Designing a minibinder against a DUF4136 domain protein

The starting design was a minibinder of three helices, modelled against a DUF4136 domain-containing protein from Bacteroidota.

Starting design: DIFEELFEYLEEKFKDDDDFTFEDVMEVAREFLKEHLGDNFDPPPYLLQIVVVVVKVKKKKRQ

Target: MNKLFSLILVFSFLTFACTKEKTYLYEVNPVTVEQDGANKNNLKSDFEFISIAYSDLFGTTISRDDLVDLSLAYASFGDRKLVEDMIIRNFLNSSSVNIPTSTQMRSDIPQFISDTYGKLFNRAPNEFESWYVVNLIENDMSITSEIVYYSFMTSNEYRYY

Co-folded model of the target and the binder:
């Protein structure tokens, strides 16, 4: 009952302390969060997702013990997308995370986007992607580098290889 | 600027809704962009996800 209340509130539960919801909070609509992924057919395994995300965010290899500990969360919650969201949030909140600051991002937004696509997606952005993301960041000063990383790393574009 | 107008529209539309989902915001954002950039403008979902995250962050800051 208490777990159901916490899980139901919101997909970002506990951060929205307004009210409580039921069992279906963790049901994620694949169409809503799913990336096109036309050239990507392979979902990262639990170990692959954790290892790659850690390397992308810290520049070093995650320890075997931490890898095993984090992978157990997939069994505990039974919702892959929720677990991946929690892991990415946890990594981005670490004081040792190694991503450009928001100031560095805004000093050269096109370069930040090019570097981020190379780092997270192993490709350059196409002309449309560059235009879209550059204009988003330029026109909303509340967008931080962490928001960009979180959004990309919790998308299906990142989940598939 | 279309993206500034988009965020103003989304913030107003969802300002009193504490139960909106990613799907709700994503669909509204897609329709707004199609209306202003043409019916063939259909960005992949991962590009819309940034917009949705920003809307949720702005709403959380308002408490």
């Amino acid at each position: 009952m208490n777990k159901l209340f916490s899980l139901i509130l919101v997909f970002s539960f506990l951060t929205f302390a307004c009210t409580k919801e039921k069992t279906y909070l963790y049901e994620v609509n694949p169409v809503t969060v799913e990336q096109d992924g036309a050239n990507k057919n392979n979902l990262k395994s639990d170990f692959e997702f954790i290892s790659i995300a850690y390397s992308d965010l810290f520049g070093t290899t995650i320890s075997r013990d931490d890898l095993v500990d984090l992978s157990l969360a997939y069994a505990s919650f039974g919702d892959r997308k929720l677990v991946e969201d929690m892991i990415i949030r946890n990594f981005l909140n670490s004081s040792s995370v190694n991503i450009p600051t928001s100031t560095q991002m805004r000093s050269d937004i096109p370069q930040f986007i090019s570097d981020t696509y190379g780092k997270l997606f192993n490709r350059a952005p196409n002309e449309f992607e560059s235009w879209y993301v550059v204009n988003l960041i330029e026109n909303d000063m509340s967008i931080t580098s962490e928001i960009v990383y979180y959004s990309f790393m919790t998308s299906n574009e990142y989940r598939y290889y | 600027d279309i993206f500034e107008e988009l965020f103003e529209y989304l913030e107003e539309k969802f300002k009193d809704d504490d139960d909106f989902t990613f799907e709700d915001v994503m669909e509204v954002a897609r329709e707004f962009l199609k209306e202003h950039l043409g019916d063939n403008f259909d960005p992949p979902p991962y590009l819309l996800q940034i917009v949705v995250v920003v809307v949720k962050v702005k709403k959380k800051k308002r408490q």

The binder's third helix lay along a largely helical surface, with Y46, L47 and I50 against target residues including Y117, Y132, L136 and F152. Binder F3 and F41 met the target's W131 and Y132, while K58 formed a salt bridge with its D140. All structures and binding effects here were computed, not measured, and may be mistaken. Each trial modified the baseline, meaning the best design so far, and substitutions always refer to the binder.

The first trial combined D18I, in a loop, with P45H, in helix 3, where neither residue had steady target contact. Predicted binding was greatly reduced. The variant could not be placed confidently, which the contacts did not explain.

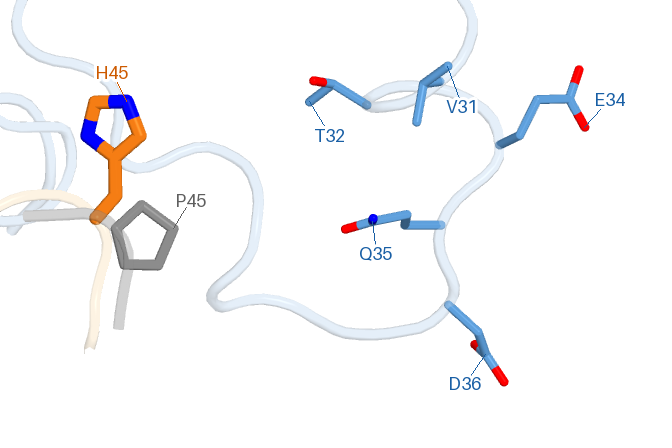
P45H near target E34, Q35 and D36, with the old side chain gray, the new one orange and target residues blue. Throughout, dashed lines are the polar contacts of just the one model drawn; only those that persist from model to model count as bonds in the text.

Next, L47F replaced a helix 3 leucine that lay against target F128 and Y132. The modelled interaction got weaker. The binder adopted another pose, with F47 beside target S151, T154 and S155, suggesting that the ring fitted the original site poorly.

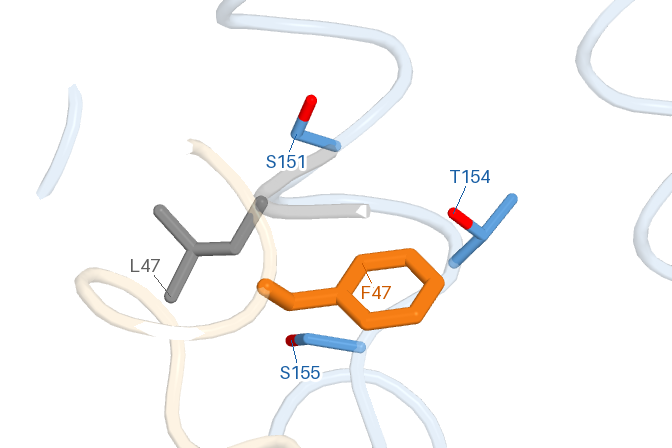
L47F with target S151, T154 and S155.

E23Q changed a helix 2 residue without lasting contacts, and P44S a loop proline that grazed target F128. The predicted effect was strongly negative. No reliable pose emerged, perhaps because the proline's rigidity had shaped the approach to helix 3.

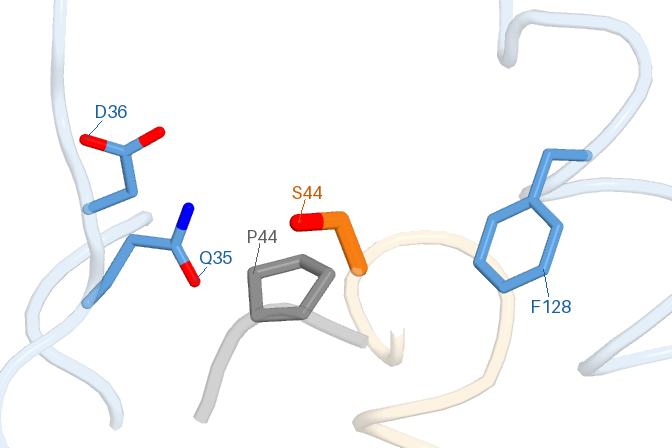
P44S with target Q35, D36 and F128.

F3L and F41L together replaced rings in helix 1 and the loop before helix 3, both resting on target W131 and Y132. This variant was expected to be a weaker binder. It sat differently, with neither leucine steadily engaged, so this aromatic patch may need at least one of those rings.

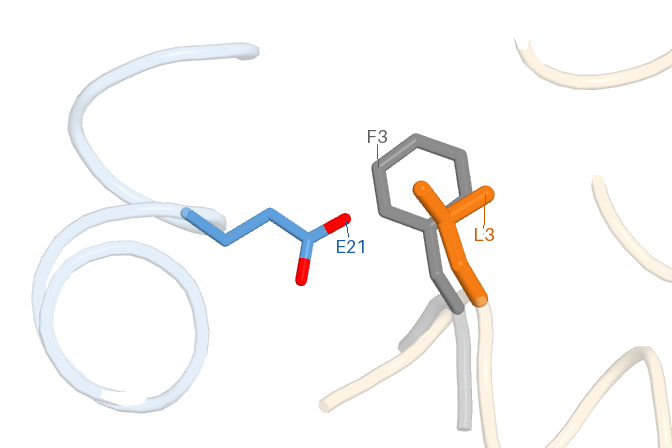
F3L with target E21.

L47H came with Q49M, which replaced a helix 3 glutamine hydrogen-bonded to target S151 and T154; L47 still lay on target F128 and Y132. The modelled interaction became much weaker. In a new pose, H47 took over the bonds to S151 and T154, while M49 only brushed target Y132 and L136. Swapping polar and nonpolar character may have favored turning the helix.

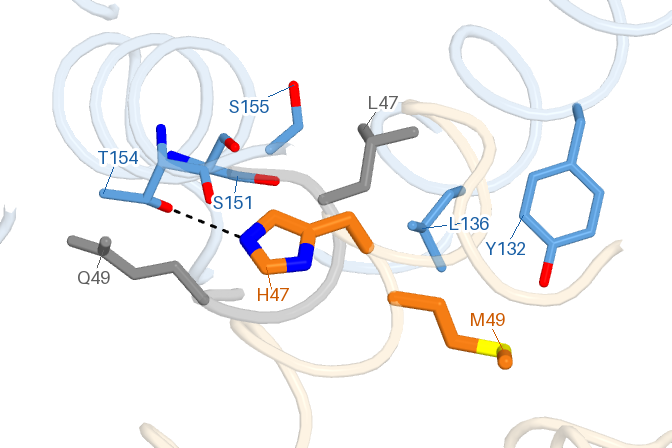
L47H and Q49M with target Y132, L136, S151 and T154.

I50L altered a helix 3 residue nestled against target L136, S151 and F152. Predicted binding improved, and this became the baseline. L50 gave up F152 but made a backbone hydrogen bond to S151, while binder L47 reached target E129. Moving the side chain's branch point may have let the helix settle better.

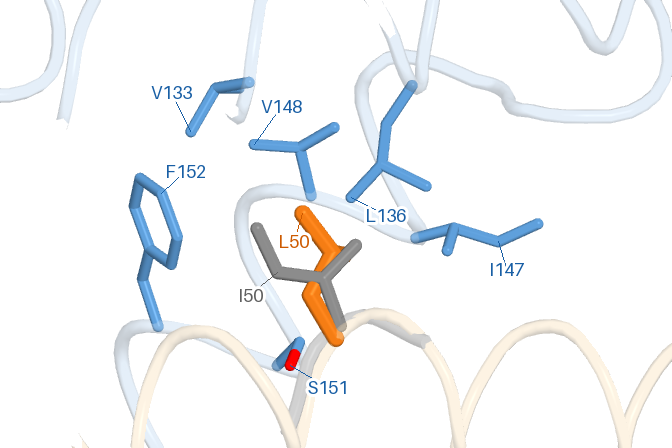
I50L with target L136, S151 and F152.

The following trial joined D1Q, P44L and Y46F. D1 had hydrogen-bonded to target N139, P44 had skimmed target D36 and F128, and Y46 had lain in a pocket, bonding to target Y117 and E129. The predicted effect was sharply negative. The binder rearranged: Q1 disengaged, F46 moved to target Y132, and L44 occupied the pocket by target Y117, F121 and F152. Without its hydroxyl, the ring may have lost its preference for that site.

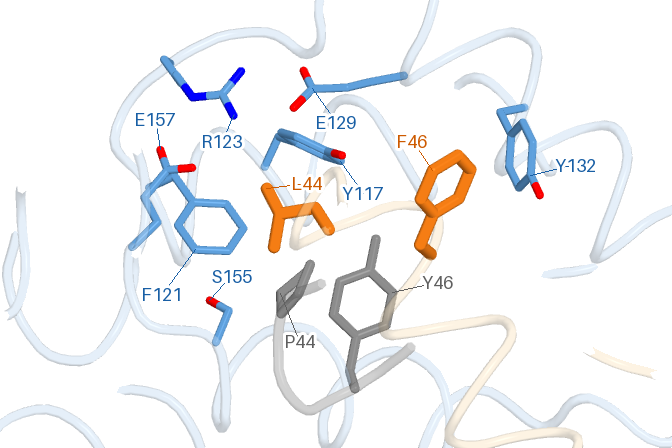
Y46F and P44L with target Y117, F121, E129 and Y132.

F3E, P43Y and L50T then changed three nonpolar contacts: F3 on the target patch from W131 to L136, loop residue P43 on target F128 and Y132, and L50 on target L136 and S151. The result was expected to be a far weaker binder. Its placement was uncertain, plausibly because charged and polar groups now faced a hydrophobic surface.

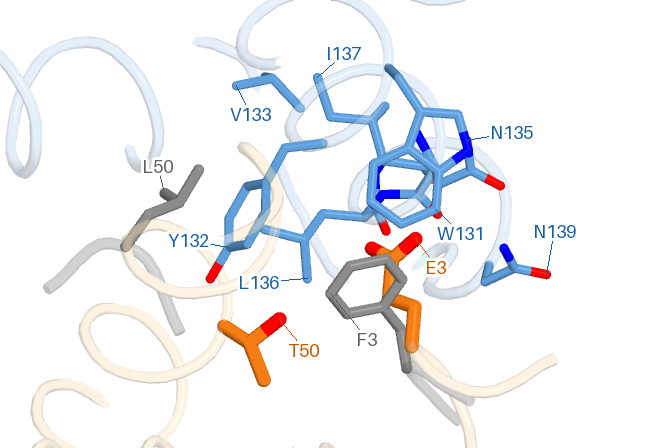
F3E and L50T with target W131, Y132 and L136.

F22E and P45E replaced a helix 2 residue with no steady contact and a proline that just reached target V33. The modelled interaction got stronger, and both were carried forward. E22 remained unengaged, E45 grazed target N156, and binder V51 left target L136, so the contacts offered little explanation.

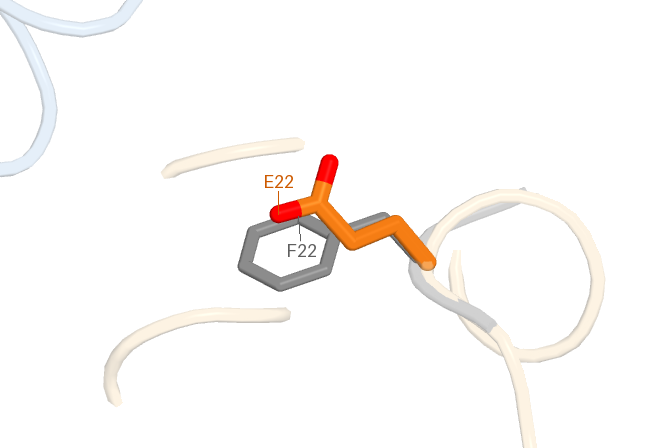
F22E, with no target residue close enough to be drawn.

L47V shortened the leucine now touching target F128, E129 and Y132. Predicted binding fell steeply. No dependable pose was found, suggesting that this baseline relied on leucine's reach.

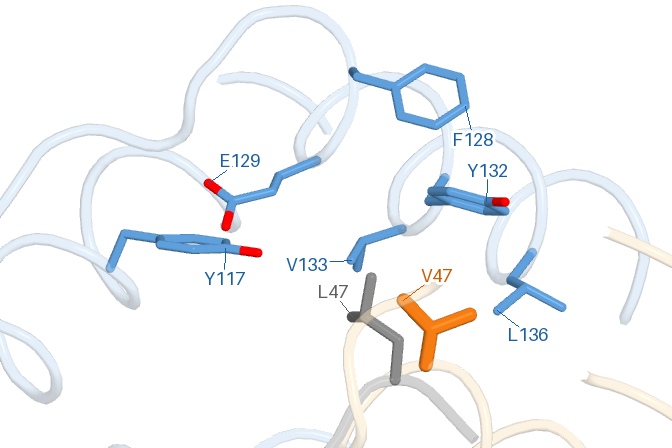
L47V with target F128, E129 and Y132.

Then came E11L, Y46H and L50I. E11, in helix 1, had no steady partner, Y46 hydrogen-bonded to target Y117 and E129, and L50 met target L136 and S151. The predicted effect was positive, and all three entered the baseline. In a shifted pose, H46 hydrogen-bonded to target Y117 and E157, I50 regained target F152, and L11 stayed out of contact. Binder E22 formed a salt bridge with target K81, though close to the like-charged D85. Histidine's polar ring plausibly suited a pocket mixing aromatics and acids, but no substitution could be credited alone.

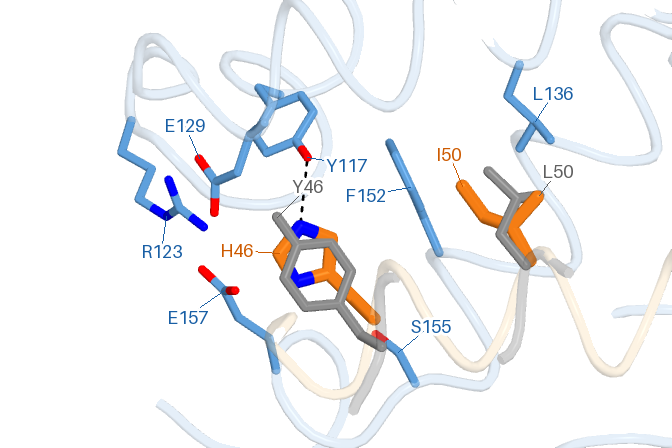
Y46H and L50I with target Y117, E129, F152 and E157.

V57L lengthened a helix 3 residue that had only light contact with target I147. Predicted binding was essentially unchanged, so the baseline stood. L57 settled against I147, but this peripheral contact apparently added little.

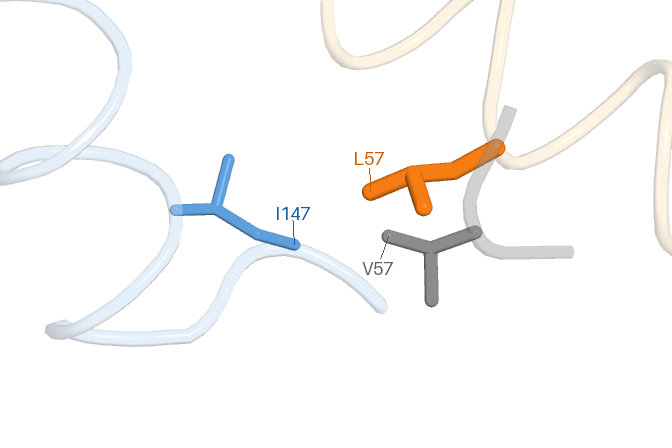
V57L with target I147.

D1S and Q49L changed a residue touching target N139 and the glutamine hydrogen-bonded to target T154. The modelled interaction stayed about as strong, and neither was kept. S1 still met N139, and L49 lay against target S151 and S155 without the bond to T154. That bond seemed dispensable, though the shifted pose also traded other contacts.

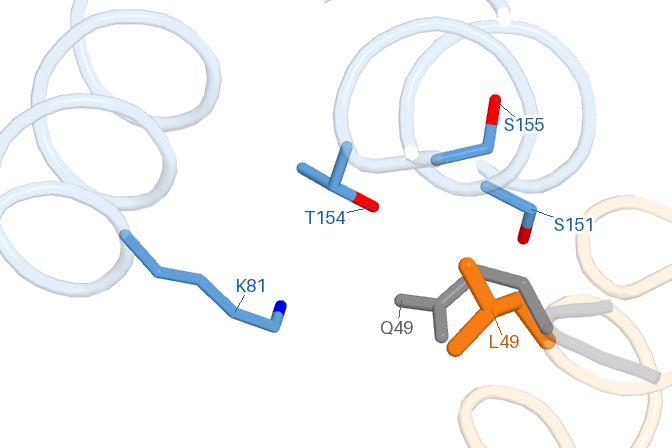
Q49L with target S151, T154 and S155.

D1Q, Q49N and K58Q altered the residues facing target N139, T154 and D140, respectively. Predicted binding was reduced. Q1 let go, the shorter N49 bonded to the backbone of target S151, and neutral Q58 could not keep the salt bridge. Losing that charge pair may have contributed, as may binder I50's departure from target F152.

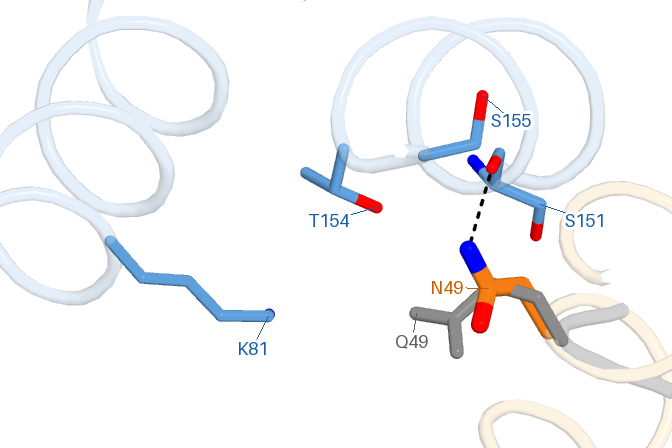
Q49N with target S151, T154 and S155.

F41L and L48A trimmed a ring resting on target F128 and a helix 3 leucine at the fringe of target Y132. The variant was expected to be a much weaker binder. Both replacements kept those contacts, but the pose shifted, binder L47 lost F128, and H46 lost target E129 and its bond to E157. The larger side chains may have braced their neighbors.

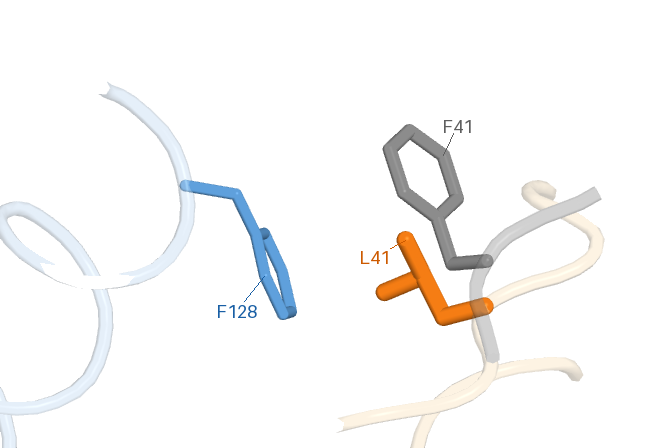
F41L with target F128.

L47V returned alongside E4P, with L47 again on target F128, E129 and Y132 and E4, in helix 1, lacking a steady contact. Predicted binding hardly changed, and the baseline was retained. V47 kept only Y132, but P4 reached target N139 and, as the pose shifted, binder F41, P43 and I50 gained contacts. These may have compensated, so valine's cost appeared to depend on context.

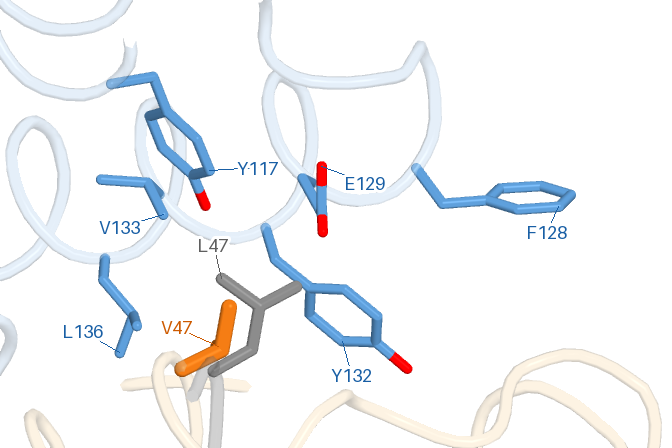
L47V with target F128, E129 and Y132.

E4P was also tried with Q49L and V53Q. E4 had been unengaged, Q49 bonded to target T154, and V53, in helix 3, lay on target Y150 and S151. The predicted effect was roughly neutral, and none was adopted. P4 met target N139, Q53 kept Y150, and L49 and I50 made backbone hydrogen bonds to S151. These perhaps offset H46 losing its bond to target E157.

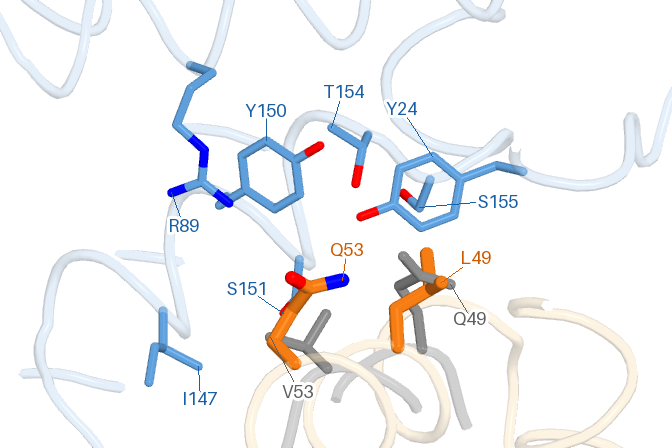
Q49L and V53Q with target Y150, S151 and T154.

V53A and K58Q changed the valine on target Y150 and S151 and the lysine paired with target D140. The modelled interaction weakened markedly. A53 no longer reached Y150, Q58 merely brushed D140, and binder H46 lost its bond to target E157. Giving up both packing and a salt bridge may have loosened this end of helix 3.

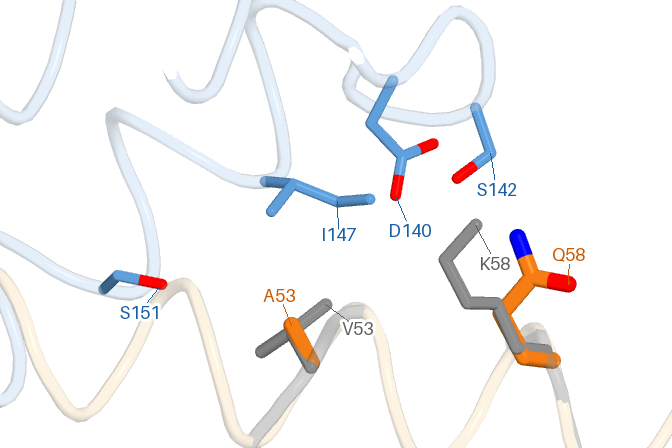
V53A and K58Q with target D140, I147 and S151.

E45D and L47I altered a glutamate now touching target S155 and N156 and the leucine on target F128, E129 and Y132. Predicted binding declined. D45 kept a hydrogen bond to the N156 backbone but lost S155, while I47 exchanged F128 for target V133. Shorter reach at one position or earlier branching at the other may have spoiled the fit.

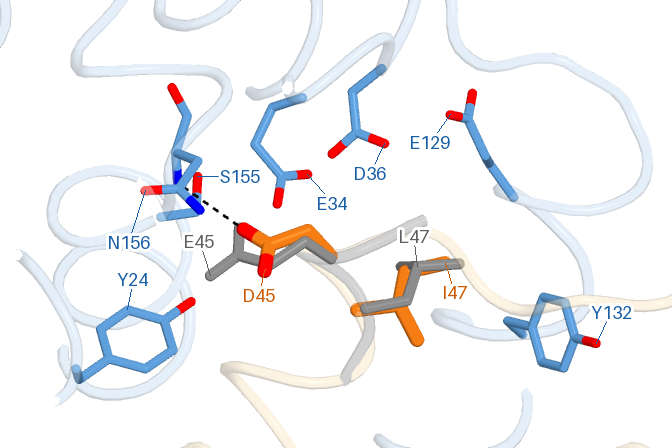
L47I and E45D with target E129, Y132, S155 and N156.

The best design overall therefore carried E11L, F22E, P45E and Y46H, with position 50 back at isoleucine. It had a confidently modelled interface and was expected to be a far stronger binder than the start.

Best design: DIFEELFEYLLEKFKDDDDFTEEDVMEVAREFLKEHLGDNFDPPEHLLQIVVVVVKVKKKKRQ

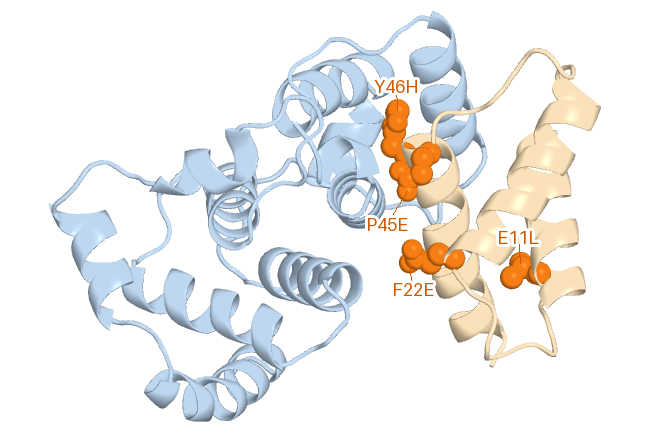
The whole final complex, with the target pale blue, the binder pale orange and side chains that differ from the start as orange spheres.

For this target, the predictions favored an interface carried by helix 3. At binder position 46, they favored a ring able to hydrogen-bond within the pocket of target Y117, F121, E129, F152 and E157. Position 47 was best served by leucine against target F128 and Y132, and position 50 by leucine or isoleucine against target L136. Support came from phenylalanines at binder positions 3 and 41, a side chain at 53 long enough to reach target Y150, and lysine at 58 opposite target D140. Glutamates at 22 and 45 were favored as a pair, eventually meeting target K81 and N156, while positions 49 and 57 tolerated leucine.

The predictions argued against rings at binder position 47 and, less firmly because these changes came in combinations, against replacing P43 or P44, putting polar groups at 3 or 50, shrinking F41, or removing the charge at 58.